A β-strand with an exposed edge poses a double chemical problem: its backbone needs hydrogen-bond partners, and the mixed polar and greasy side chains beside it need a matching cover. The single-stranded DNA-binding protein from Asticcacaulis presents such a site to a 91-residue minibinder. Every structure and outcome here is computed, with no assay behind it.

Target sequence: MSTASFTTLIANVGRIDPTKTFGDDRQLATFSVAVSRRFKAKGETVEETDWYTVKTNLPHLINMIENHIKKGDQIIISGAQSHKTFDRQNGEKGMAVEIFAHAIQFNISKKPDAKDGANEAGQQQTHDLDDEIPF

Starting binder: QEYSEDDEELEDYLRRLQEALEIFLAEFLRYLASKGVSSGEFTHNITVDDNGNITFEFSSSLDGDTSARDAMREFRRRFRRFIREVLRENQ

This is the structural model for those sequences.
């Protein structure tokens, strides 16, 4: 019996780390993404945000991350999810959720004639997702 | 006592299944975005038993999102149809 686990995210890009190069010239790109949930509690809309760490060693994805993806972009990420657990000194477990990506796509719903791109005059707060990232 | 040929056929089948699933998800995620779903997580497990039976398990962060309720209901309907068609095609 064998099991394969896959995760797909519709998410907004947070912090993008510089690509790491190891002593044997292997590369690893890392960036964070935010997934938001909305629900109602007592008639009030509540929004919660989950953060994922995305990693990849695939050259074409590293190129995309370095040259095309920017903070705030809405993207679709597919990859293997893993949970990194560690023991704290107080006996509690810590956990980090990682996605090792094999596919990244821009969200096509961003229409070329979109009127939402006209929000230049507001100097809209650009402190959207990247300013609240705990990484 | 190596039995790599049978394992190789199963691995190739699973890879093709995963590729078909990725195409389905990409298309449907674009549909979700057109319905105002701008964020979400979808996790699925593919399990193959010793008889070659395939089981799919699925979870999503959108299950509690009231603004995505209708879109997620449609997603689950289409996902089940996709799974049936893929399994029937290979049976």
């Amino acid at each position: 019996m064998s099991t394969a686990s896959f995760t797909t995210l519709i998410a907004n890009v947070g912090r993008i780390d510089p690509t790491k190069t190891f002593g044997d010239d292997r590369q690893l790109a890392t960036f964070s993404v935010a997934v938001s949930r909305r629900f109602k509690a007592k008639g009030e809309t509540v929004e919660e945000t989950d953060w994922y760490t995305v990693k990849t060693n695939l050259p074409h994805l590293i190129n995309m991350i370095e040259n095309h993806i920017k903070k705030g972009d809405q993207i679709i990420i597919s990859g293997a999810q893993s949970h990194k657990t560690f023991d704290r000194q107080n006996g509690e477990k810590g956990m980090a959720v990682e996605i090792f990506a094999h596919a990244i796509q821009f969200n096509i719903s961003k229409k070329p004639d979109a009127k939402d791109g006209a929000n230049e005059a507001g100097q809209q707060q650009t402190h959207d997702l990247d300013d609240e990232i705990p990484f | 006592q190596e039995y790599s040929e049978d394992d190789e056929e199963l691995e190739d089948y699973l890879r093709r299944l995963q590729e078909a699933l990725e195409i389905f998800l990409a298309e449907f995620l674009r549909y979700l975005a057109s319905k105002g779903v701008s964020s979400g997580e979808f996790t699925h497990n593919i399990t193959v038993d010793d008889n070659g039976n395939i089981t799919f398990e699925f979870s999503s962060s959108l299950d509690g999102d009231t603004s995505a309720r209708d879109a997620m209901r449609e997603f689950r309907r289409r996902f089940r149809r996709f799974i049936r068609e893929v399994l029937r095609e290979n049976q």

The binder's first strand pairs with target S2 through I10, while its first helix lies across target F6, T8, I10 and I76. Each design modifies the running best, initially this starting binder. Residues belong to the binder unless marked as the target's.

## Design 1: Lysine on the second strand

Problem: What is the binding outcome of S61→K?

Solution: Predicted binding is unchanged. Serine rests against target R37, whereas lysine only grazes target R37 and D50 in a shifted pose. Serine stays.

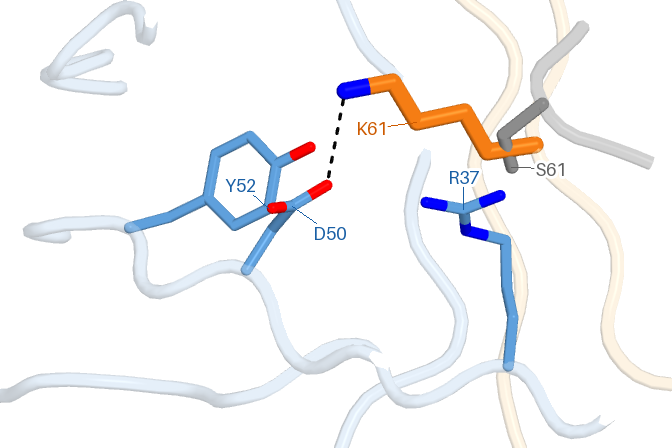
S61→K near target R37, D50 and Y52, with the old side chain gray, the new one orange and target residues blue. In every panel, a dashed line is a polar contact in that particular model; only those that persist from model to model count as bonds in the text.

## Design 2: A loop charge

Problem: What happens to binding when the binder carries D65→S?

Solution: It is expected to stay level. The loop aspartate only brushes target R38, so serine's lack of a lasting contact probably costs little. The mutation is not kept.

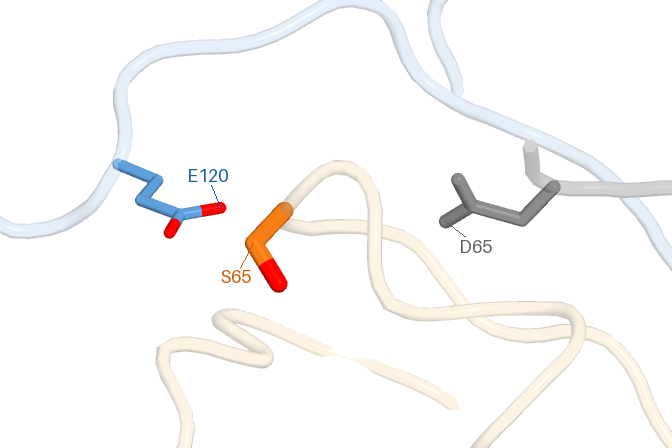
D65→S with target E120.

## Design 3: Helix and strands together

Problem: In which direction does R30→H + A33→V + S39→P + S61→Q push binding?

Solution: Sharply downward in the prediction, with no reliable pose. R30 had hydrogen-bonded to target Q105, and S39 to the backbone of target S36. Proline may distort the strand, but its effect is not isolated.

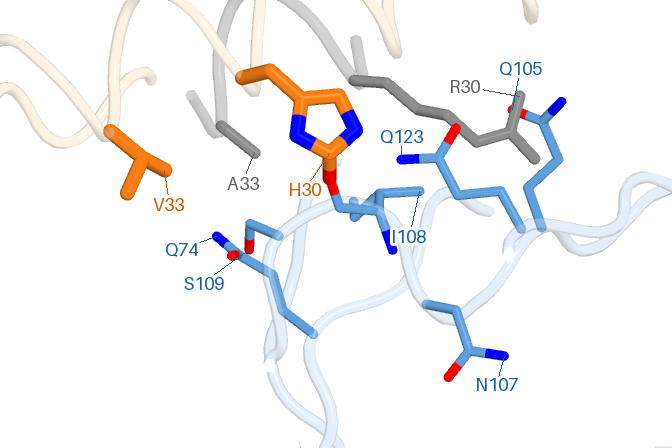
R30→H + A33→V near target Q105, N107 and S109.

## Design 4: Along the sheet

Problem: Does S39→V + E41→Q + I46→M + G64→F leave binding intact?

Solution: Yes, predicted binding is essentially untouched. V39 loses the hydrogen bond to target S36, and Q41 retains packing only with target L9. M46 leaves target F6 but keeps its backbone bond to target A4, suggesting that strand pairing tolerates some side-chain turnover. Nothing carries forward.

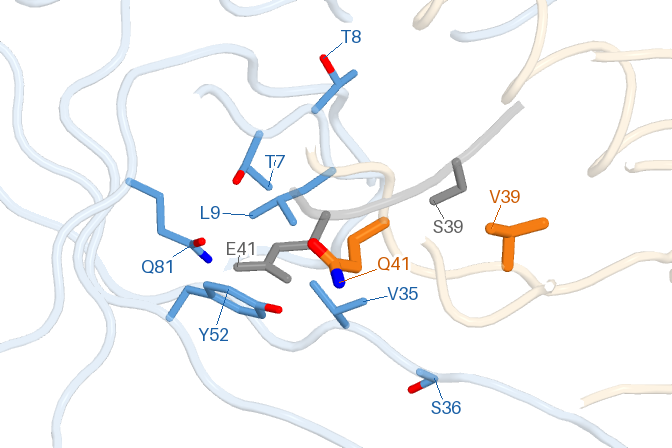
E41→Q + S39→V near target L9, S36 and Y52.

## Design 5: A shorter acid

Problem: How does binding fare with E22→D?

Solution: It is unchanged in the model. Although one carbon shorter, aspartate still reaches from the first helix to touch and hydrogen-bond with target H102. The running best keeps glutamate.

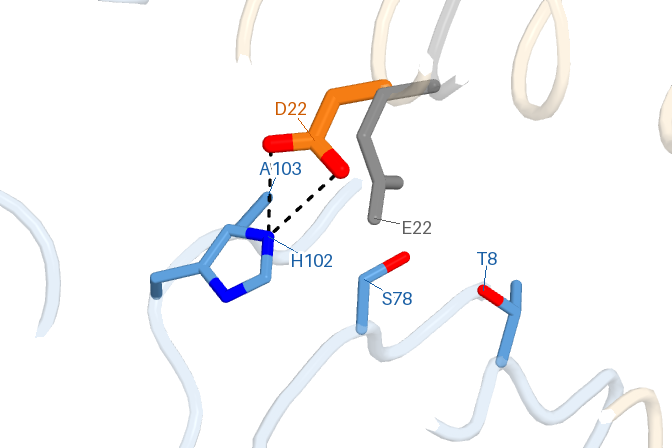
E22→D near target S78 and H102.

## Design 6: A ring near the helix end

Problem: What happens when the binder carries S34→F?

Solution: Predicted binding stays level. Phenylalanine meets target P112 where serine had no stable partner, while I46 loses target F6. These changes may offset each other, and the mutation is dropped.

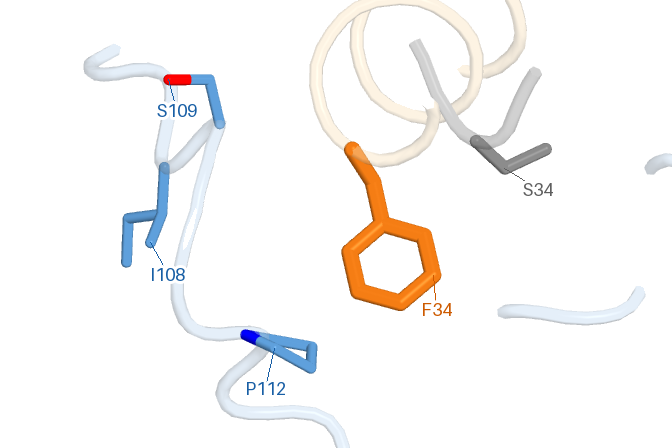
S34→F near target I108, S109 and P112.

## Design 7: Charge and shape

Problem: Which way does E22→D + L29→V + F42→K + D65→F push binding?

Solution: Far downward, by prediction, leaving no dependable pose. L29 on the helix and F42 on the strand had both covered target I10. Shrinking one and charging the other plausibly spoils this hydrophobic patch.

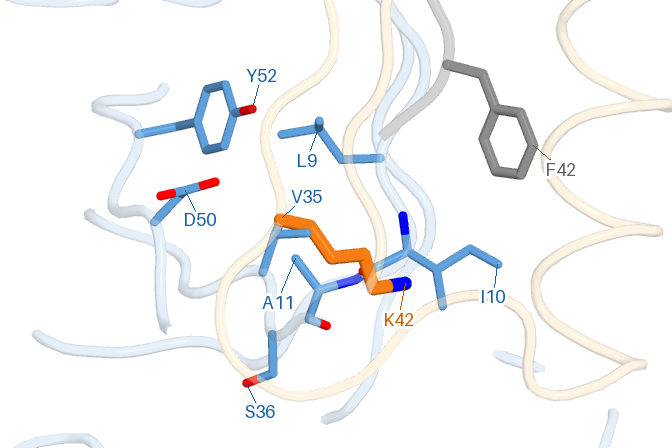
F42→K, overlaid on the earlier pose, near target L9, I10 and V35.

## Design 8: An isomer and two polar residues

Problem: Does L29→I + A33→N + D65→H leave binding intact?

Solution: No, predicted binding is impaired and the pose is uncertain. L29 had nestled against target T8, I10 and I76. Isoleucine branches closer to the backbone and may fit less well, though the other mutations could contribute.

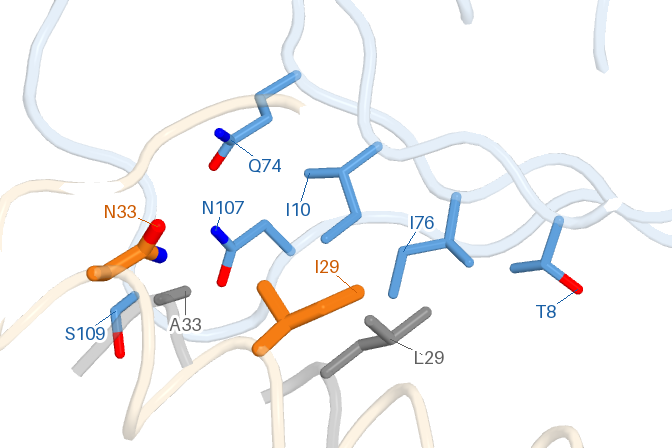
L29→I + A33→N near target I10, I76 and N107.

## Design 9: One ring for another

Problem: What is the outcome of F42→H?

Solution: Predicted binding is severely impaired, with no trustworthy pose. F42 had paired with the backbone of target T8 and leaned on target I10. Histidine can make the same backbone bond, so its smaller, polar ring is the likely trouble.

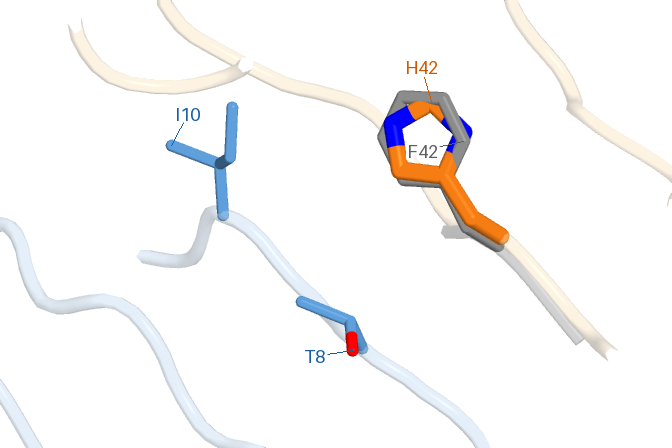
F42→H beside target T8 and I10.

## Design 10: Larger side chains

Problem: What happens with Q18→W + T47→I + S61→R?

Solution: Binding is predicted to deteriorate badly, and no clear pose emerges. Isoleucine lacks the hydroxyl that probably links T47 to target T3, while tryptophan may crowd target F6, where Q18 rested. Neither explanation is tested alone.

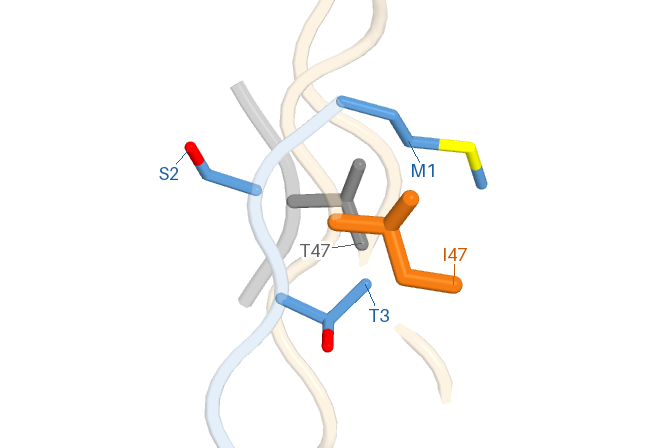
T47→I near target M1, S2 and T3.

## Design 11: Redistributing bulk

Problem: Where does Q18→M + S39→W + F42→S + N45→L send binding?

Solution: Steeply downward in the model, which cannot place the binder reliably. Serine removes the ring covering target I10, a likely cause given design 9. The hydrogen bonds from S39 and N45 to target S36 and S5 may also suffer.

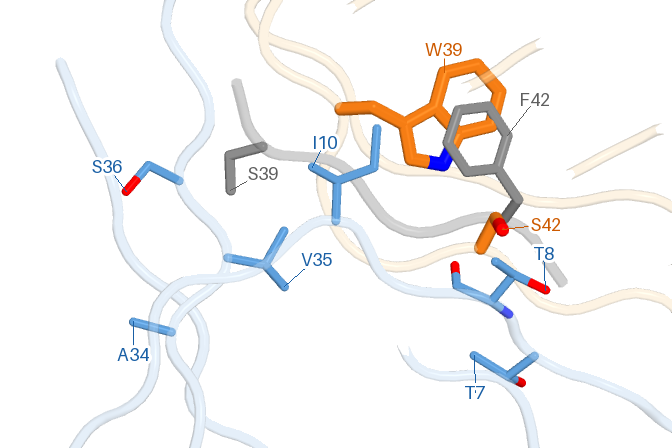
F42→S + S39→W, overlaid on the earlier pose, near target T8, I10 and S36.

## Design 12: One hydroxyl

Problem: Does Y31→F leave binding intact?

Solution: Yes, and predicted binding improves. Neither ring at this first-helix position holds a steady target contact, and I46 loses target F6, so the contacts do not explain the gain. This becomes the running best.

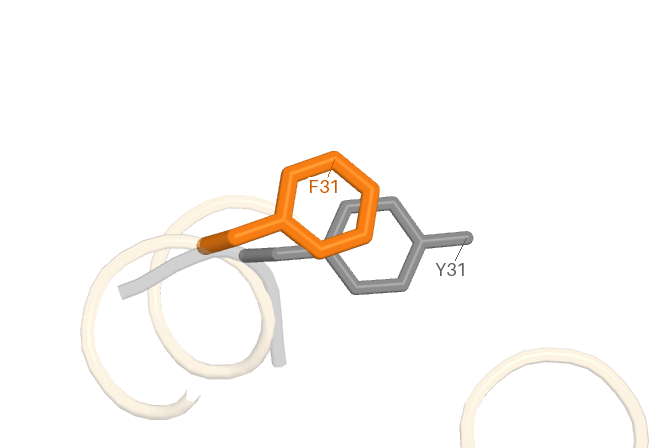
Y31→F, with no target residue close enough to draw.

## Design 13: Both strands

Problem: How does binding fare with F42→H + N45→T + I46→M + G64→E?

Solution: It is greatly impaired in the prediction, without a credible pose. F42→H was damaging alone and probably suffices here by putting polarity beside target I10. N45's contacts with target T3 and S5 are also at risk.

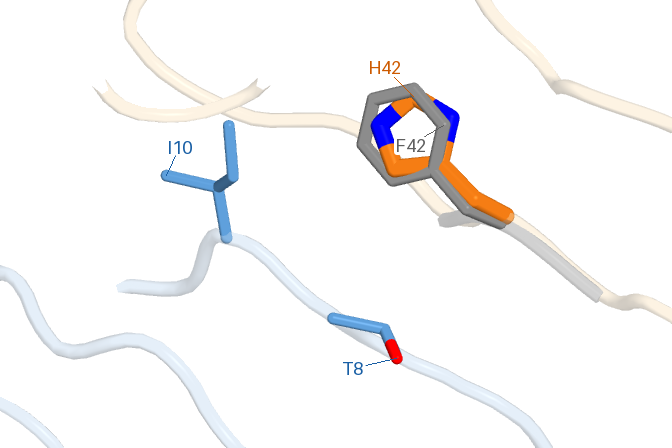
F42→H with target T8 and I10.

## Design 14: Arginine, methionine and valine

Problem: What happens when the binder carries S34→R + F42→M + D63→V?

Solution: Predicted binding improves greatly. In a shifted pose, two previously unengaged positions find partners: R34 meets target S109, and V63 on the second strand lies against target S36, R37 and R38. M42 loses target I10 but stays hydrophobic and keeps the backbone bond to target T8. The credit cannot be divided, and all three enter the running best.

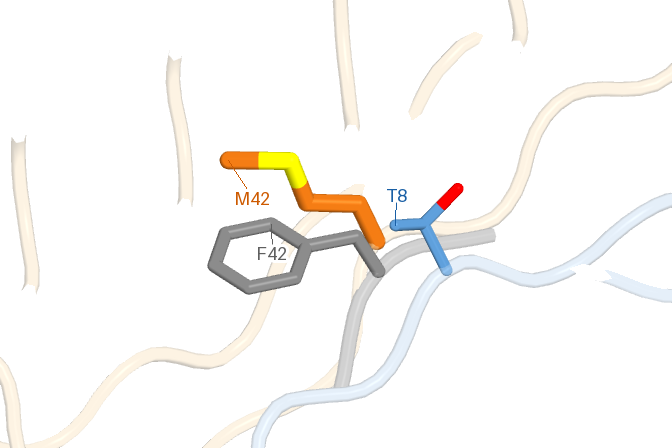
F42→M beside target T8, with the old binder overlaid on the new pose.

## Design 15: First strand and loop

Problem: In which direction does E41→M + M42→H + D50→V push binding?

Solution: Far downward, as computed, with the pose unresolved. Histidine at 42 is again suspect. The other mutations remove polar groups where E41 hydrogen-bonded to target Y52 and Q81, and binder D50 to the backbone of target M1.

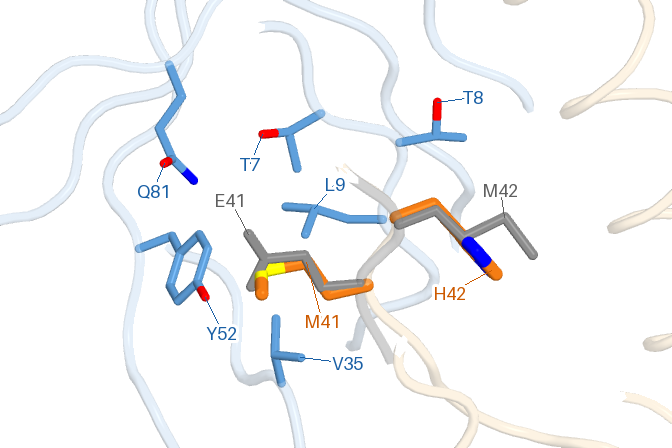
E41→M + M42→H, overlaid on the earlier pose, near target T8, Y52 and Q81.

## Design 16: Resizing helix and strand residues

Problem: Does L29→A + T43→H + H44→Y + E74→R leave binding intact?

Solution: Yes, and modelled binding improves. A29 still touches target I10 and I76, while H43 gains a hydrogen bond to target Q81 that threonine lacked. Y44 preserves the contacts with target F6, and R74, on the second helix, only skims target D131.

The pose shifts, trading R30's hydrogen bonds for backbone bonds from A26 to target Q105 and from V37 to target Q74. Alanine may let the helix resettle, though no mutation is isolated. All four join the running best.

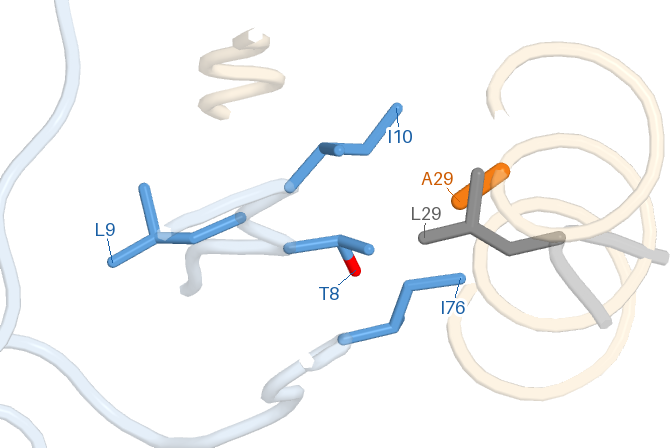
L29→A near target T8, L9, I10 and I76.

## Design 17: The helix and the strand's end

Problem: What is the outcome of A29→I + F31→M + R34→Q + V48→D?

Solution: Predicted binding is strongly impaired. The contacts explain little: I29 adds target T8, Q34 bonds to the backbone of target K111, and D48 still pairs with target S2. As the pose shifts, however, L25 loses target T8 and V37 its bond to target Q74. Isoleucine may again fit poorly.

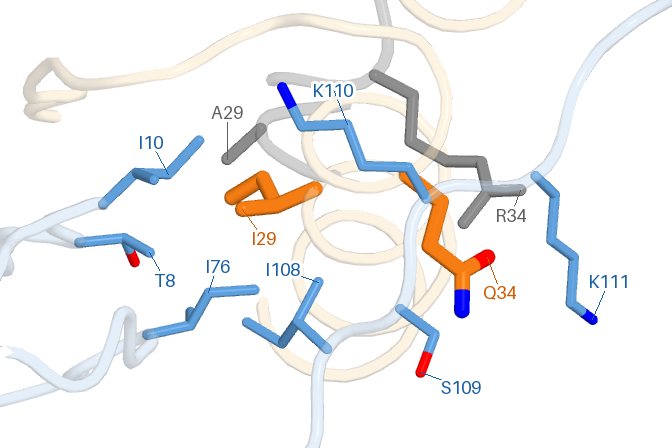
R34→Q + A29→I near target I10, I76 and K111.

## Design 18: Revisiting phenylalanine

Problem: What happens with K35→N + E41→T + M42→F + G52→M?

Solution: Binding is expected to stay level. N35 gives up lysine's hydrogen bond to target H127, and T41 loses target Y52 while keeping target L9. F42 pairs with target T8 as methionine did, suggesting that either hydrophobe serves. M52 finds no steady partner, and the running best stands.

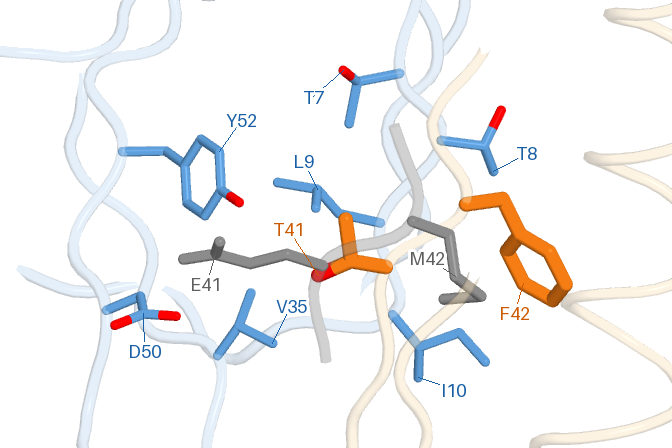
E41→T + M42→F near target T8, L9, I10 and Y52.

## Design 19: Moving a lysine

Problem: Which way does K35→S + G64→K + S67→T push binding?

Solution: Sharply downward in the prediction. None of the new residues holds a target contact. The bond to target H127 goes, but design 18 tolerated that. Lysine at 64 might be repelled by target R38, which glycine brushed, and packing is lost at V37, S39 and E41. The cause remains uncertain.

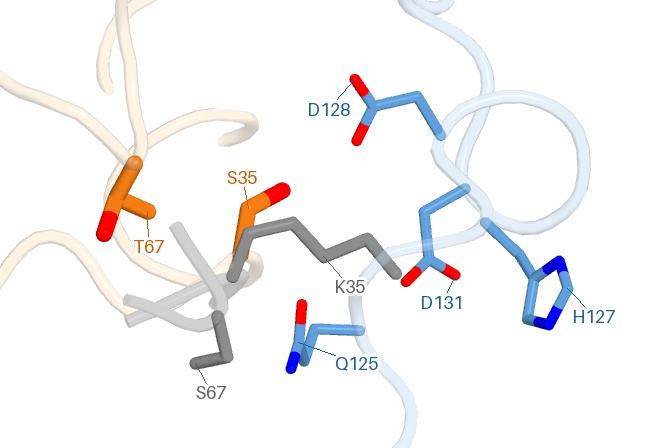
K35→S + S67→T near target H127, D128 and D131.

## What this target wants

The best design overall is design 16, predicted to bind far better than the start. It carries L29→A + Y31→F + S34→R + F42→M + T43→H + H44→Y + D63→V + E74→R.

Final binder: QEYSEDDEELEDYLRRLQEALEIFLAEFARFLARKGVSSGEMHYNITVDDNGNITFEFSSSLVGDTSARDAMRRFRRRFRRFIREVLRENQ

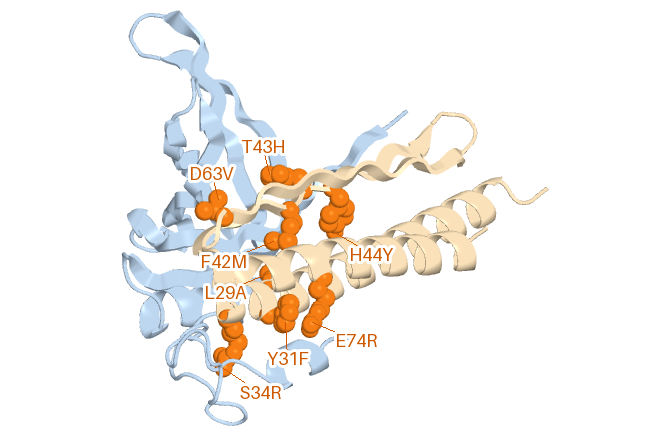
The final complex, with the target pale blue, the binder pale orange and side chains that differ from the start as orange spheres.

The predictions favor a strand whose positions 40, 42, 44, 46 and 48 pair with the backbone of target I10, T8, F6, A4 and S2. The clearest side-chain preference is a sizeable hydrophobe at binder position 42, either methionine or phenylalanine. On the helix, they favor alanine or leucine at 29, over target I10 and I76, and phenylalanine over tyrosine at 31. Either acid at 22 serves target H102. Valine at 63 against target R37 and R38, and histidine at 43 facing target Q81, also look useful, though both arrive with other mutations.

Above all, the predictions argue against polar or charged residues at 42. With less certainty, since these appear only in combinations, they also disfavor β-branched residues at 29, proline at 39 and lysine at 64.